Target: DUF2000 domain-containing protein, from Bacteria: MTTPTRFDWDTKIAVVLRDDLQDWQKLNVTAFTTSGIAATVDGVVGEPYVDGDGTKYLPMFRQPVLVFSADAQRLKTIHERALRRDVIVAIYPEAIFATNNDDDNRATITDVPTDQLVLAGIAVRGDKREVDKVVRGAAMHT
Starting design, an antibody Fv with heavy chain H: and light chain L:, each numbered sequentially: VH: QVQLVQSGAEVKKPGSSVKVSCKVSGGSYDLKIANWVRQAPGQGLEWMGRINTILDTTNYAQKFQGRVTITADESTSTAYMELSSLRSEDTAVYYCARFFPEIDKEIWGQGTMVTVSS VL: DIQMTQSPSSLSASVGDRVTITCQASQDVDDDVNWYQHKPGKAPNLLISDADDLLTGVPSRFSGSGSGTHFTFTISSLQPEDIATYYCQHAGFWTEDTFGQGTKLEIK

Computed backbone of the complex, before any changes:
């Protein structure tokens, strides 16, 4: 695994949360959607953390995760942009709040047309300019 | 100096098919997203479809659904557009296009003239 | 699907004039509208993305504005090399990409 060049540092990770979610839902959506990015993007996760006694802890993202909020209509627009722009995409369908395993989670959308998906959130990664265009109109989450 | 290089002009009979290629040249660029647009003589620009190799999706304009197939060969950074059941009104210049975020520019191929005549 | 209606269909103006072209979308498209310049014998050239984002290297006399259903493209001071047909375009996914019918710009 090669360390990314300076050009690779011109990328962004962004999560967009639907603004009517409960706090636990926002935290869960953020964790789930970014897990796919961590697992599939070479070099996005850094080196292990080592404390003053030499104890090692798992590594984390080596670039920031930017978190935004949007209403349902804005999230639908952001979803559409993500599907046509040069980014990788993870989605969190609202329906998986009611399921309790990976097989059932995936089954919630197999018969749902893309334009009819109801998302609780989305995460994207790509060139910073593409990511900025995707999330345009969403506010940074406070 | 990135370019999209398209295959050459073609003359076709009605009812036949045409397959136009579009290769990314002039750098180490993956083919990610390619759009196909045509312009018939005296007409405006008409979007035909898109392939997104990042998400493994294709989208077609309803007008061409069932007649157009867009594919890609990622190993050669080449997109293809095949239009079947050709009619005289399919006479047009066919373009491929891709936006390159790295240079903040959309690059278009040189265009491929397809003439459909009996 | 979304229709993009340009106005005017053709336009004649003098060098130095301010030129305005409008585009109406049949439904709300947020700011997902692009503007293209198409000169005879050349491929189309993207000038403005996302309603108002001028691409790198495009002269500053070109600008765009709008959101929702009404969009405006402006050349602040027309130059001889600006002779072209101009298109607005909605970029979508579950709706098709759609070009306007074009505005042919000529110099008086």
């Amino acid at each position: 695994m090669t360390t990314p060049t300076r050009f690779d540092w011109d990328t962004k990770i962004a999560v967009v949360l639907r603004d009517d979610l409960q706090d636990w839902q926002k935290l869960n959506v953020t964790a789930f959607t970014t897990s796919g990015i961590a697992a599939t993007v070479d070099g996005v996760v850094g080196e292990p953390y080592v404390d003053g006694d030499g104890t090692k802890y798992l590594p984390m993202f080596r670039q920031p995760v930017l978190v935004f909020s949007a209403d349902a209509q804005r999230l639908k627009t952001i979803h559409e942009r993500a599907l046509r722009r040069d980014v990788i995409v993870a989605i969190y369908p609202e329906a998986i709040f009611a399921t309790n395993n990976d097989d059932d989670n995936r089954a919630t959308i197999t018969d749902v047309p893309t334009d009819q998906l109801v998302l609780a959130g989305i995460a994207v990664r790509g060139d910073k300019r593409e990511v900025d265009k995707v999330v345009r109109g969403a506010a940074m989450h406070t | 100096q990135v370019q999209l290089v398209q295959s050459g002009a073609e003359v076709k009979k009605p009812g036949s098919s045409v397959k136009v290629s579009c290769k990314v040249s002039g750098g180490s660029y993956d083919l990610k997203i390619a759009n196909w647009v045509r312009q018939a003589p005296g007409q405006g620009l008409e979007w035909m479809g898109r392939i997104n190799t990042i998400l493994d999706t294709t989208n077609y304009a309803q007008k061409f659904q069932g007649r157009v197939t867009i594919t890609a060969d990622e190993s050669t950074s080449t997109a293809y557009m095949e239009l079947s059941s050709l009619r005289s009104e399919d006479t047009a210049v066919y373009y491929c296009a891709r936006f390159f975020p790295e240079i903040d520019k959309e690059i278009w191929g040189q265009g491929t003239m397809v003439t459909v005549s009996s | 699907d979304i229709q993009m209606t340009q106005s005017p269909s053709s336009l004649s103006a003098s060098v130095g004039d301010r030129v305005t072209i409008t585009c109406q979308a049949s439904q709300d498209v947020d700011d997902d509208v692009n503007w293209y310049q198409h000169k005879p014998g050349k491929a189309p050239n993207l000038l403005i993305s996302d309603a108002d984002d001028l691409l790198t290297g495009v002269p500053s006399r070109f600008s765009g504005s709008g959101s929702g259903t009404h969009f405006t493209f402006t050349i602040s001071s027309l130059q001889p090399e600006d002779i072209a047909t101009y298109y607005c375009q909605h970029a979508g996914f579950w709706t098709e990409d759609t070009f306007g019918q074009g505005t042919k710009l000529e110099i008086k």
Nothing here was measured at the bench: the structures and the effects on binding are all computational predictions.

Problem: The first candidate carries H:p.Ile33Tyr/L:p.Asp30Thr/L:p.Phe93Leu. In the starting design, our first reference, H:Ile33 (CDR-H1) packs against target Arg85 and Asp86. L:Asp30 (CDR-L1) forms salt bridges with target Arg74 and Arg81. L:Phe93 (CDR-L3) packs on target Glu80, Leu83 and Arg84, and its backbone hydrogen-bonds to Glu80. Tell me plainly whether this trio helps or harms the binder's binding.

Solution: Harms, by a wide predicted margin; the reference stays. The model finds no placement it can trust, so there are no new contacts to read. Threonine cannot supply the negative charge that aspartate offers the arginines, which may contribute, but the three mutations cannot be separated.

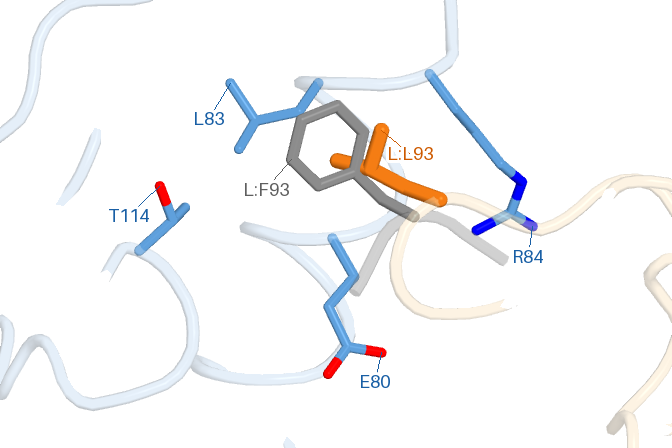
L:p.Phe93Leu near target Glu80, Leu83, Arg84 and Thr114, with the old side chain gray, the new one orange and the target's residues blue. In every panel, a dashed line is a polar contact in that particular model; a bond that most other predictions lack is treated as absent in the text.

Problem: L:Gly92, in CDR-L3, only grazes target Glu80 and Arg84. Is L:p.Gly92Trp likely to be harmful to binding?

Solution: Yes, likely very harmful, and the reference is kept. Again no reliable bound arrangement is predicted. Glycine has no side chain and tryptophan has the largest, so crowding is a plausible cause.

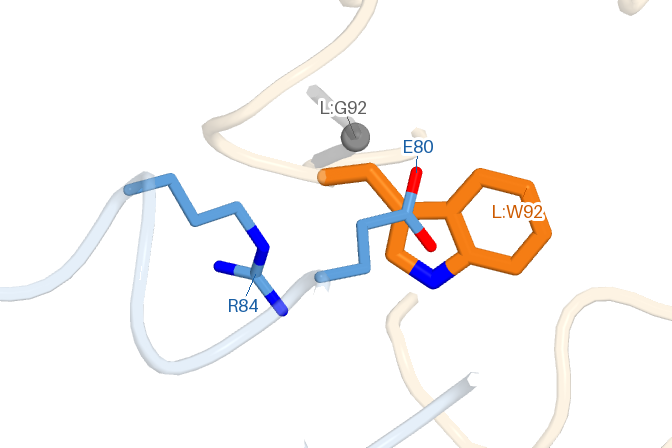
L:p.Gly92Trp laid onto the earlier design's pose, beside target Glu80 and Arg84.

Problem: Two neighbors in CDR-L1 change together: L:p.Asp31Lys/L:p.Asp32Tyr. L:Asp31 forms salt bridges with target Arg81 and Arg136; L:Asp32 forms them with Arg81 and Arg84, though it also sits near the like-charged Glu80. Any binding benefit from the pair?

Solution: None. It's a severe predicted liability, and the reference is unchanged. The binding pose is too uncertain to interpret. Lysine would bring positive charge toward arginines, and tyrosine has no negative charge to offer them; either could hurt, and the pair does not show which does.

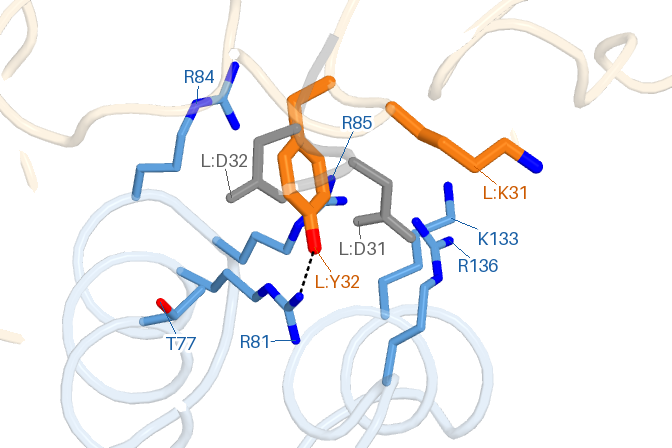
L:p.Asp31Lys and L:p.Asp32Tyr near target Thr77, Arg81, Arg84, Arg85, Lys133 and Arg136.

Problem: L:Trp94, in CDR-L3, packs on target Lys76, His79, Glu80, Leu83, Thr114 and Asp115, and its side chain hydrogen-bonds to Glu80. Suppose someone swapped in L:p.Trp94Phe. Would that be an upgrade for binding?

Solution: Yes, a predicted upgrade, and this candidate becomes the reference. Phenylalanine packs on the same target residues. The side-chain hydrogen bond is gone, but the residue's backbone now makes one to Glu80. The smaller aromatic ring evidently still suits this surface, though the contacts don't explain why it should score as an improvement.

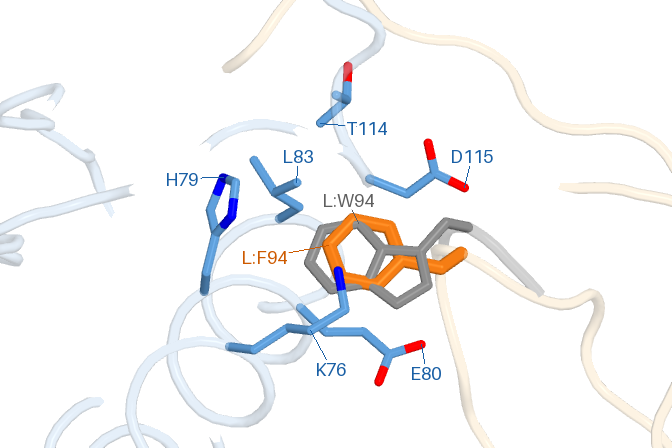
L:p.Trp94Phe against target Lys76, His79, Glu80, Leu83, Thr114 and Asp115.

Problem: The next candidate has H:p.Arg98Asn/L:p.Asp31Trp/L:p.Asp50Glu. H:Arg98 (CDR-H3) forms a salt bridge with target Asp86. L:Asp31 pairs with target Arg81 and Arg136. L:Asp50 (CDR-L2) pairs with Arg85, and its backbone hydrogen-bonds to Arg136. In a hypothetical where the reference acquires all three, which direction would binding move?

Solution: Downward, most likely, so the reference stands. H:Asn98 holds no lasting contact with the target. L:Trp31 packs on Arg136 and Gly137 but forms no salt bridge. L:Glu50 keeps its acid, pairing with Arg84 and Arg85, and keeps the backbone bond. The lost charge pair between H:Arg98 and target Asp86 is a reasonable suspect, not a proven one.

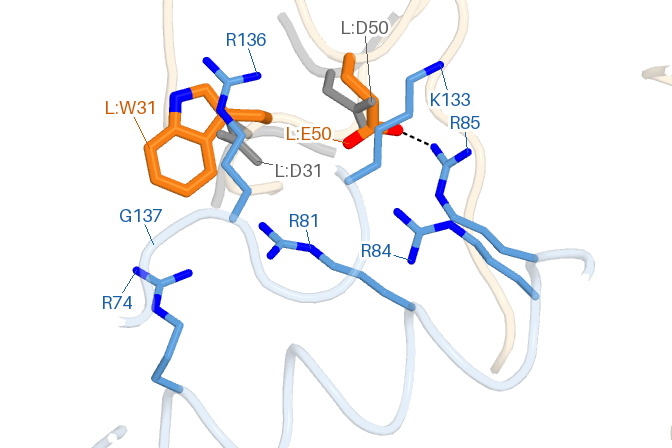
L:p.Asp31Trp and L:p.Asp50Glu near target Arg74, Arg81, Arg84, Arg85, Lys133, Arg136 and Gly137.

Problem: L:Asp50 still pairs with target Arg85, and L:Phe94 still packs on the surface from target Lys76 to Asp115. Good or bad for binding: L:p.Asp50Tyr/L:p.Phe94Asn?

Solution: Bad, and strongly so by prediction; the reference remains. No dependable pose emerges. Tyrosine lacks the acid's charge, and asparagine is a small polar group where an aromatic ring had packed. Both losses are plausible causes, and the candidate does not divide the blame.

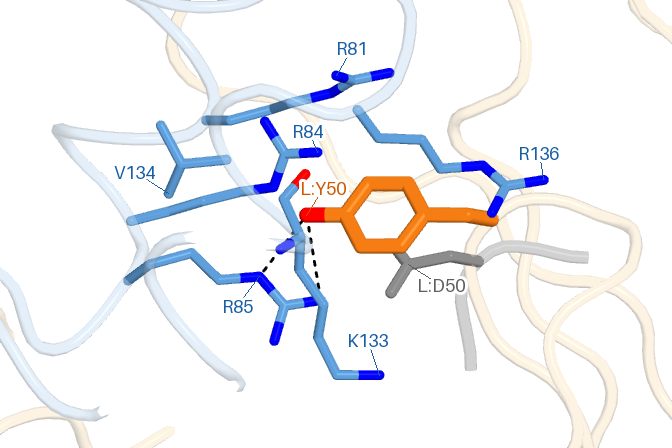
L:p.Asp50Tyr near target Arg81, Arg84, Arg85, Lys133, Val134 and Arg136.

Problem: Now L:p.Asp31Val/L:p.Ala91Pro/L:p.Phe93Tyr. L:Asp31 has its salt bridges to target Arg81 and Arg136. L:Ala91 (CDR-L3) packs on target Arg84 and hydrogen-bonds to it through its backbone. L:Phe93 packs on Glu80, Leu83 and Arg84. Tell me plainly whether the trio helps or harms the binder's binding.

Solution: Helps, by prediction, and all three mutations pass into the reference. L:Val31 gives up the salt bridges but packs on Arg136. L:Pro91 and L:Tyr93 keep the contacts of the residues they replace, backbone hydrogen bonds included. Nothing in these contacts accounts for the gain, and no single mutation can claim it.

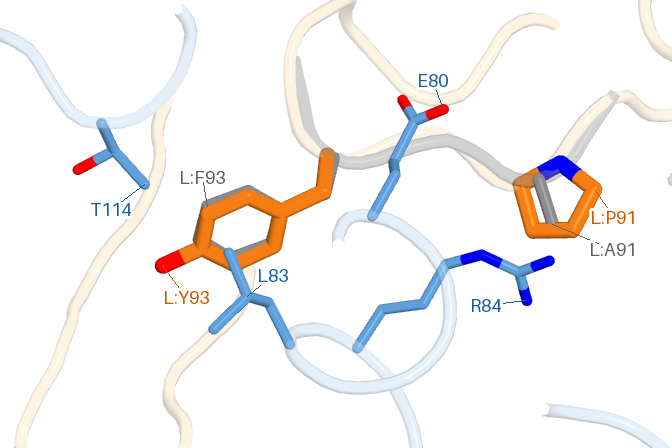
L:p.Ala91Pro and L:p.Phe93Tyr near target Glu80, Leu83, Arg84 and Thr114.

Problem: L:Asp30 forms salt bridges with target Arg74 and Arg81. Is L:p.Asp30Leu, made alone, likely to be harmful to binding?

Solution: Yes, likely harmful; the reference is retained. L:Leu30 packs on target Arg74 and Thr77, but a greasy side chain cannot answer the arginines' positive charge, which probably costs more than the packing returns.

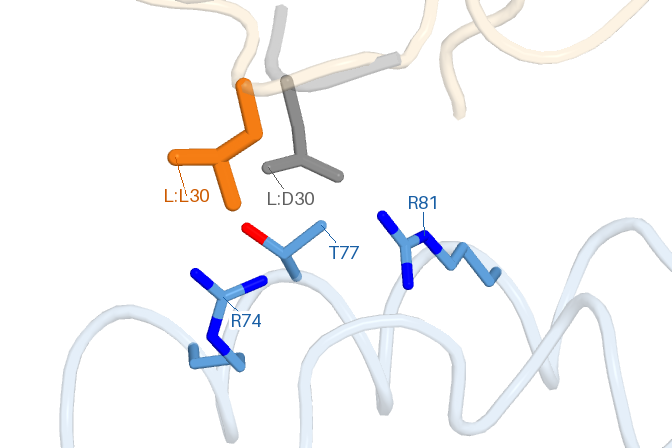
L:p.Asp30Leu near target Arg74, Thr77 and Arg81.

Problem: H:Leu55, in CDR-H2, packs on target Leu83 and Val89. L:Glu96, in CDR-L3, has no lasting contact with the target. Any binding benefit from H:p.Leu55Ile/L:p.Glu96Pro?

Solution: Yes, a predicted benefit, and both mutations join the reference. H:Ile55 still packs on Leu83 but no longer on Val89, while L:Pro96 stays clear of the target. A salt bridge from L:Asp50 to target Lys133 also disappears. The contacts thus leave the gain unexplained, and it belongs to the pair.

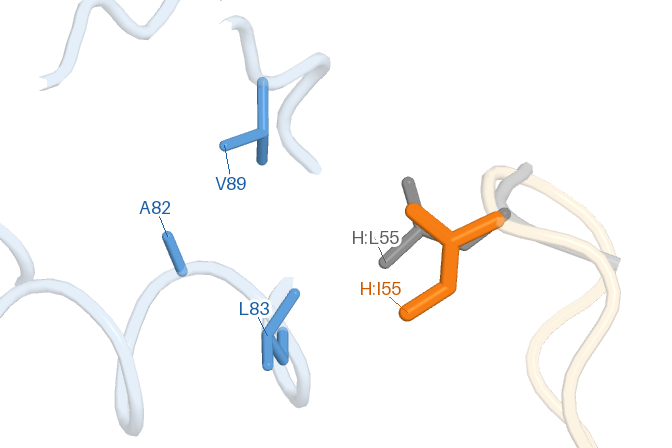
H:p.Leu55Ile near target Ala82, Leu83 and Val89.

Problem: L:Phe94 packs on target Lys76, His79, Glu80, Leu83, Thr114 and Asp115. Suppose someone swapped in L:p.Phe94Trp, restoring the starting residue in the present reference. Would that be an upgrade for binding?

Solution: No, more of a predicted wash, so the reference keeps phenylalanine. Tryptophan repeats the same packing and backbone hydrogen bond, and neighboring L:Thr95 gains contacts with Glu80. Both side chains are large and aromatic, which probably explains why either serves here.

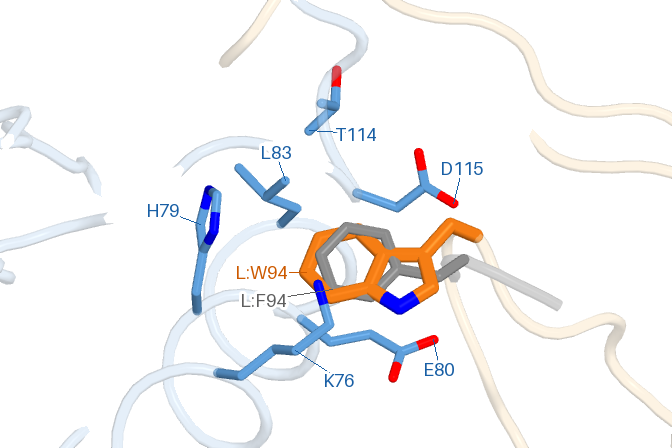
L:p.Phe94Trp against target Lys76, His79, Glu80, Leu83, Thr114 and Asp115.

Problem: H:Asp104 (CDR-H3) packs on target Arg129 and forms a salt bridge with it. L:Pro91 packs on target Arg84, with a backbone hydrogen bond. In a hypothetical where the reference acquires H:p.Asp104Glu/L:p.Pro91Asp, which direction would binding move?

Solution: Downward, most likely, and the reference holds. H:Glu104 reproduces the old contacts. L:Asp91 gains a salt bridge with Arg84 but loses the backbone hydrogen bond. That loss may matter, but the pair cannot settle it.

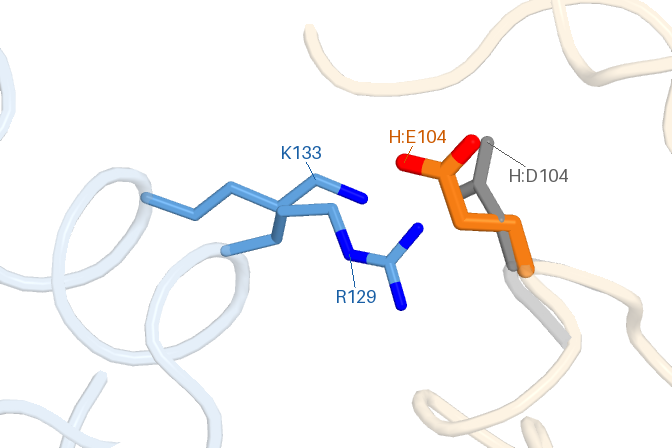
H:p.Asp104Glu near target Arg129 and Lys133.

Problem: H:Arg50, in CDR-H2, only skims target Arg84. L:Tyr93 packs on target Glu80, Leu83 and Arg84, with a backbone hydrogen bond to Glu80. Good or bad for binding: H:p.Arg50Tyr/L:p.Tyr93Phe?

Solution: Bad, by prediction; neither mutation is adopted. H:Tyr50 merely skims Leu83 instead, and L:Phe93 keeps every contact of the tyrosine. Elsewhere, L:Asp32 loses its salt bridge with target Arg84, which may be part of the cost. Which mutation is responsible stays open.

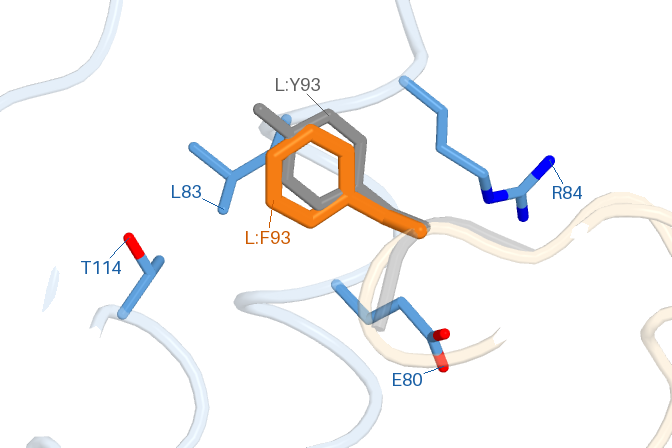
L:p.Tyr93Phe near target Glu80, Leu83, Arg84 and Thr114.

Problem: H:Lys32, in CDR-H1, packs on target Asp86 and forms a salt bridge with it. Tell me plainly whether H:p.Lys32Arg helps or harms the binder's binding.

Solution: Neither, really, according to the prediction, and the reference keeps its lysine. H:Arg32 makes the same packing and the same salt bridge. Both side chains are positively charged, so both can satisfy the aspartate.

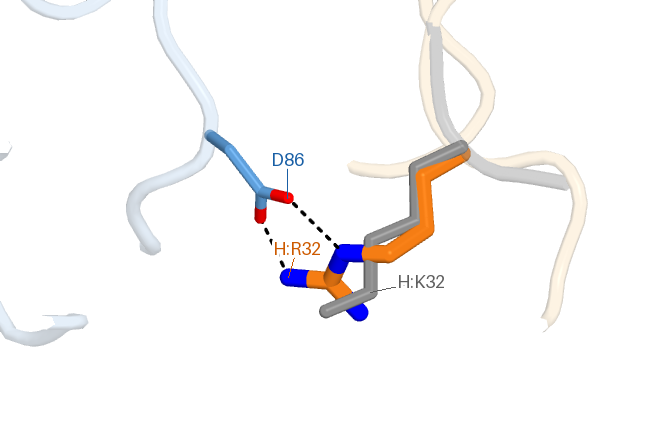
H:p.Lys32Arg beside target Asp86.

Problem: Three heavy-chain mutations arrive together: H:p.Ser28Asp/H:p.Ile33Leu/H:p.Phe99Leu. H:Ser28 (CDR-H1) has no lasting target contact, H:Ile33 packs on target Arg85 and Asp86, and H:Phe99 (CDR-H3) packs on target Glu130. Is the trio likely to be harmful to binding?

Solution: No, likely neutral, and the reference is not replaced. H:Asp28 still stays off the target, H:Leu33 packs on Asp86 alone, and H:Leu99 makes only light contact with Arg85 and Glu130. A salt bridge returns between L:Asp50 and target Lys133, while the one from H:Asp104 to Arg129 is lost. Those changes may roughly cancel.

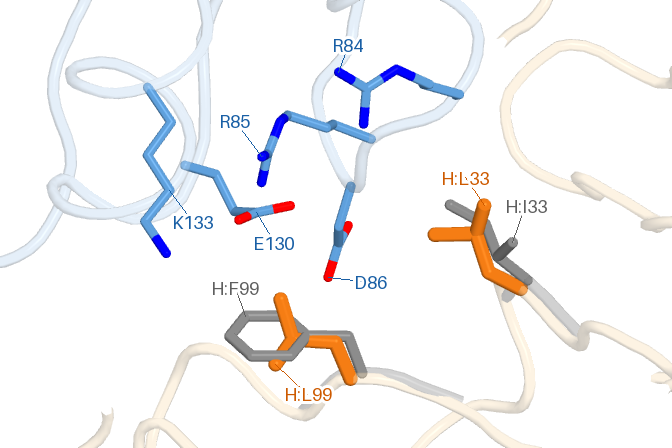
H:p.Ile33Leu and H:p.Phe99Leu near target Arg84, Arg85, Asp86, Glu130 and Lys133.

Problem: H:Lys32 has its salt bridge to target Asp86, and L:Pro91 its packing and backbone hydrogen bond to Arg84. Any binding benefit from H:p.Lys32Asn/L:p.Pro91Phe?

Solution: None. It's a large predicted liability, and the reference survives. H:Asn32 packs on Asp86 and hydrogen-bonds to it, but has no positive charge to offer. L:Phe91 packs on Arg84 without the backbone bond, and L:Asp32 loses its salt bridge to that arginine. The missing charge at H:32 is a likely contributor, though the two mutations were not tested apart.

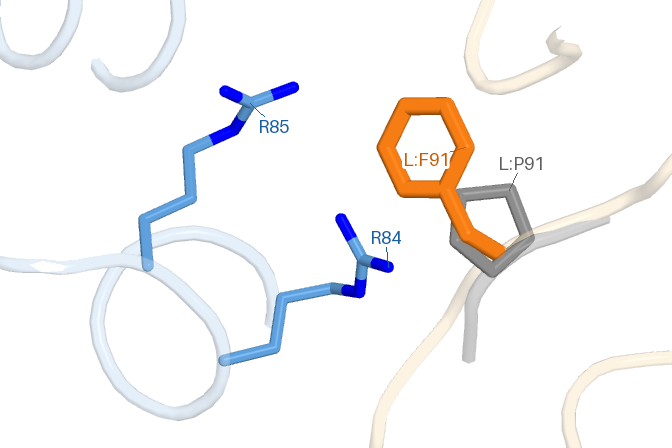
L:p.Pro91Phe near target Arg84 and Arg85.

The reference left standing is the overall best, predicted to bind far better than the starting design. It carries H:p.Leu55Ile and L:p.Asp31Val/L:p.Ala91Pro/L:p.Phe93Tyr/L:p.Trp94Phe/L:p.Glu96Pro: VH: QVQLVQSGAEVKKPGSSVKVSCKVSGGSYDLKIANWVRQAPGQGLEWMGRINTIIDTTNYAQKFQGRVTITADESTSTAYMELSSLRSEDTAVYYCARFFPEIDKEIWGQGTMVTVSS VL: DIQMTQSPSSLSASVGDRVTITCQASQDVDVDVNWYQHKPGKAPNLLISDADDLLTGVPSRFSGSGSGTHFTFTISSLQPEDIATYYCQHPGYFTPDTFGQGTKLEIK

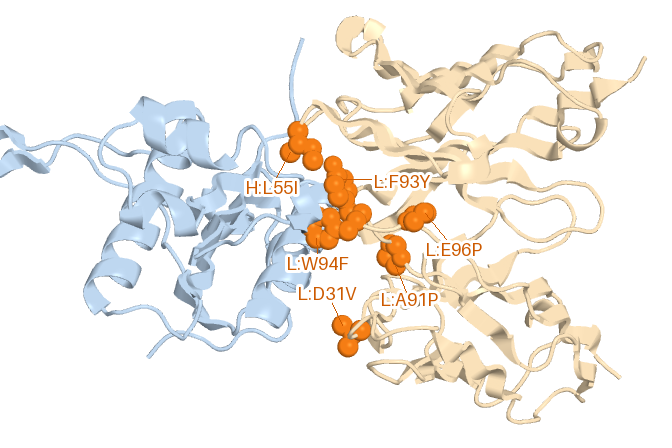
The whole final complex, with the target pale blue, the binder pale orange and the side chains that differ from the start shown as orange spheres.

What does this target want from a binder? The predictions favor matching its charges. Its arginines, Arg74, Arg81, Arg84, Arg85 and Arg136, call for acids from the light chain. L:30 is the clearest case, since leucine alone weakens predicted binding there. Aspartate at L:32 and L:50 also looks worth keeping, though changes there were tested only in company. L:31 is more forgiving: valine sits in an improved trio, whereas lysine appears in a pair that fails badly.

Target Asp86 wants positive charge. Lysine and arginine serve equally at H:32, and H:Arg98 is probably worth keeping too.

Around target Glu80 and Leu83, the predictions favor aromatic rings. Phenylalanine or tryptophan works at L:94, and tyrosine sits at L:93 in the best design, with phenylalanine there in the start. Between them and their neighbors, L:92 should stay glycine, and L:91 seems best as proline, with its backbone bond to Arg84 intact. On the heavy chain, H:33 and H:55 accept compact greasy residues, isoleucine or leucine.

What to avoid, then, is bulk at L:92, uncharged replacements for the acid at L:30 and, with less certainty, loss of the positive charges facing Asp86.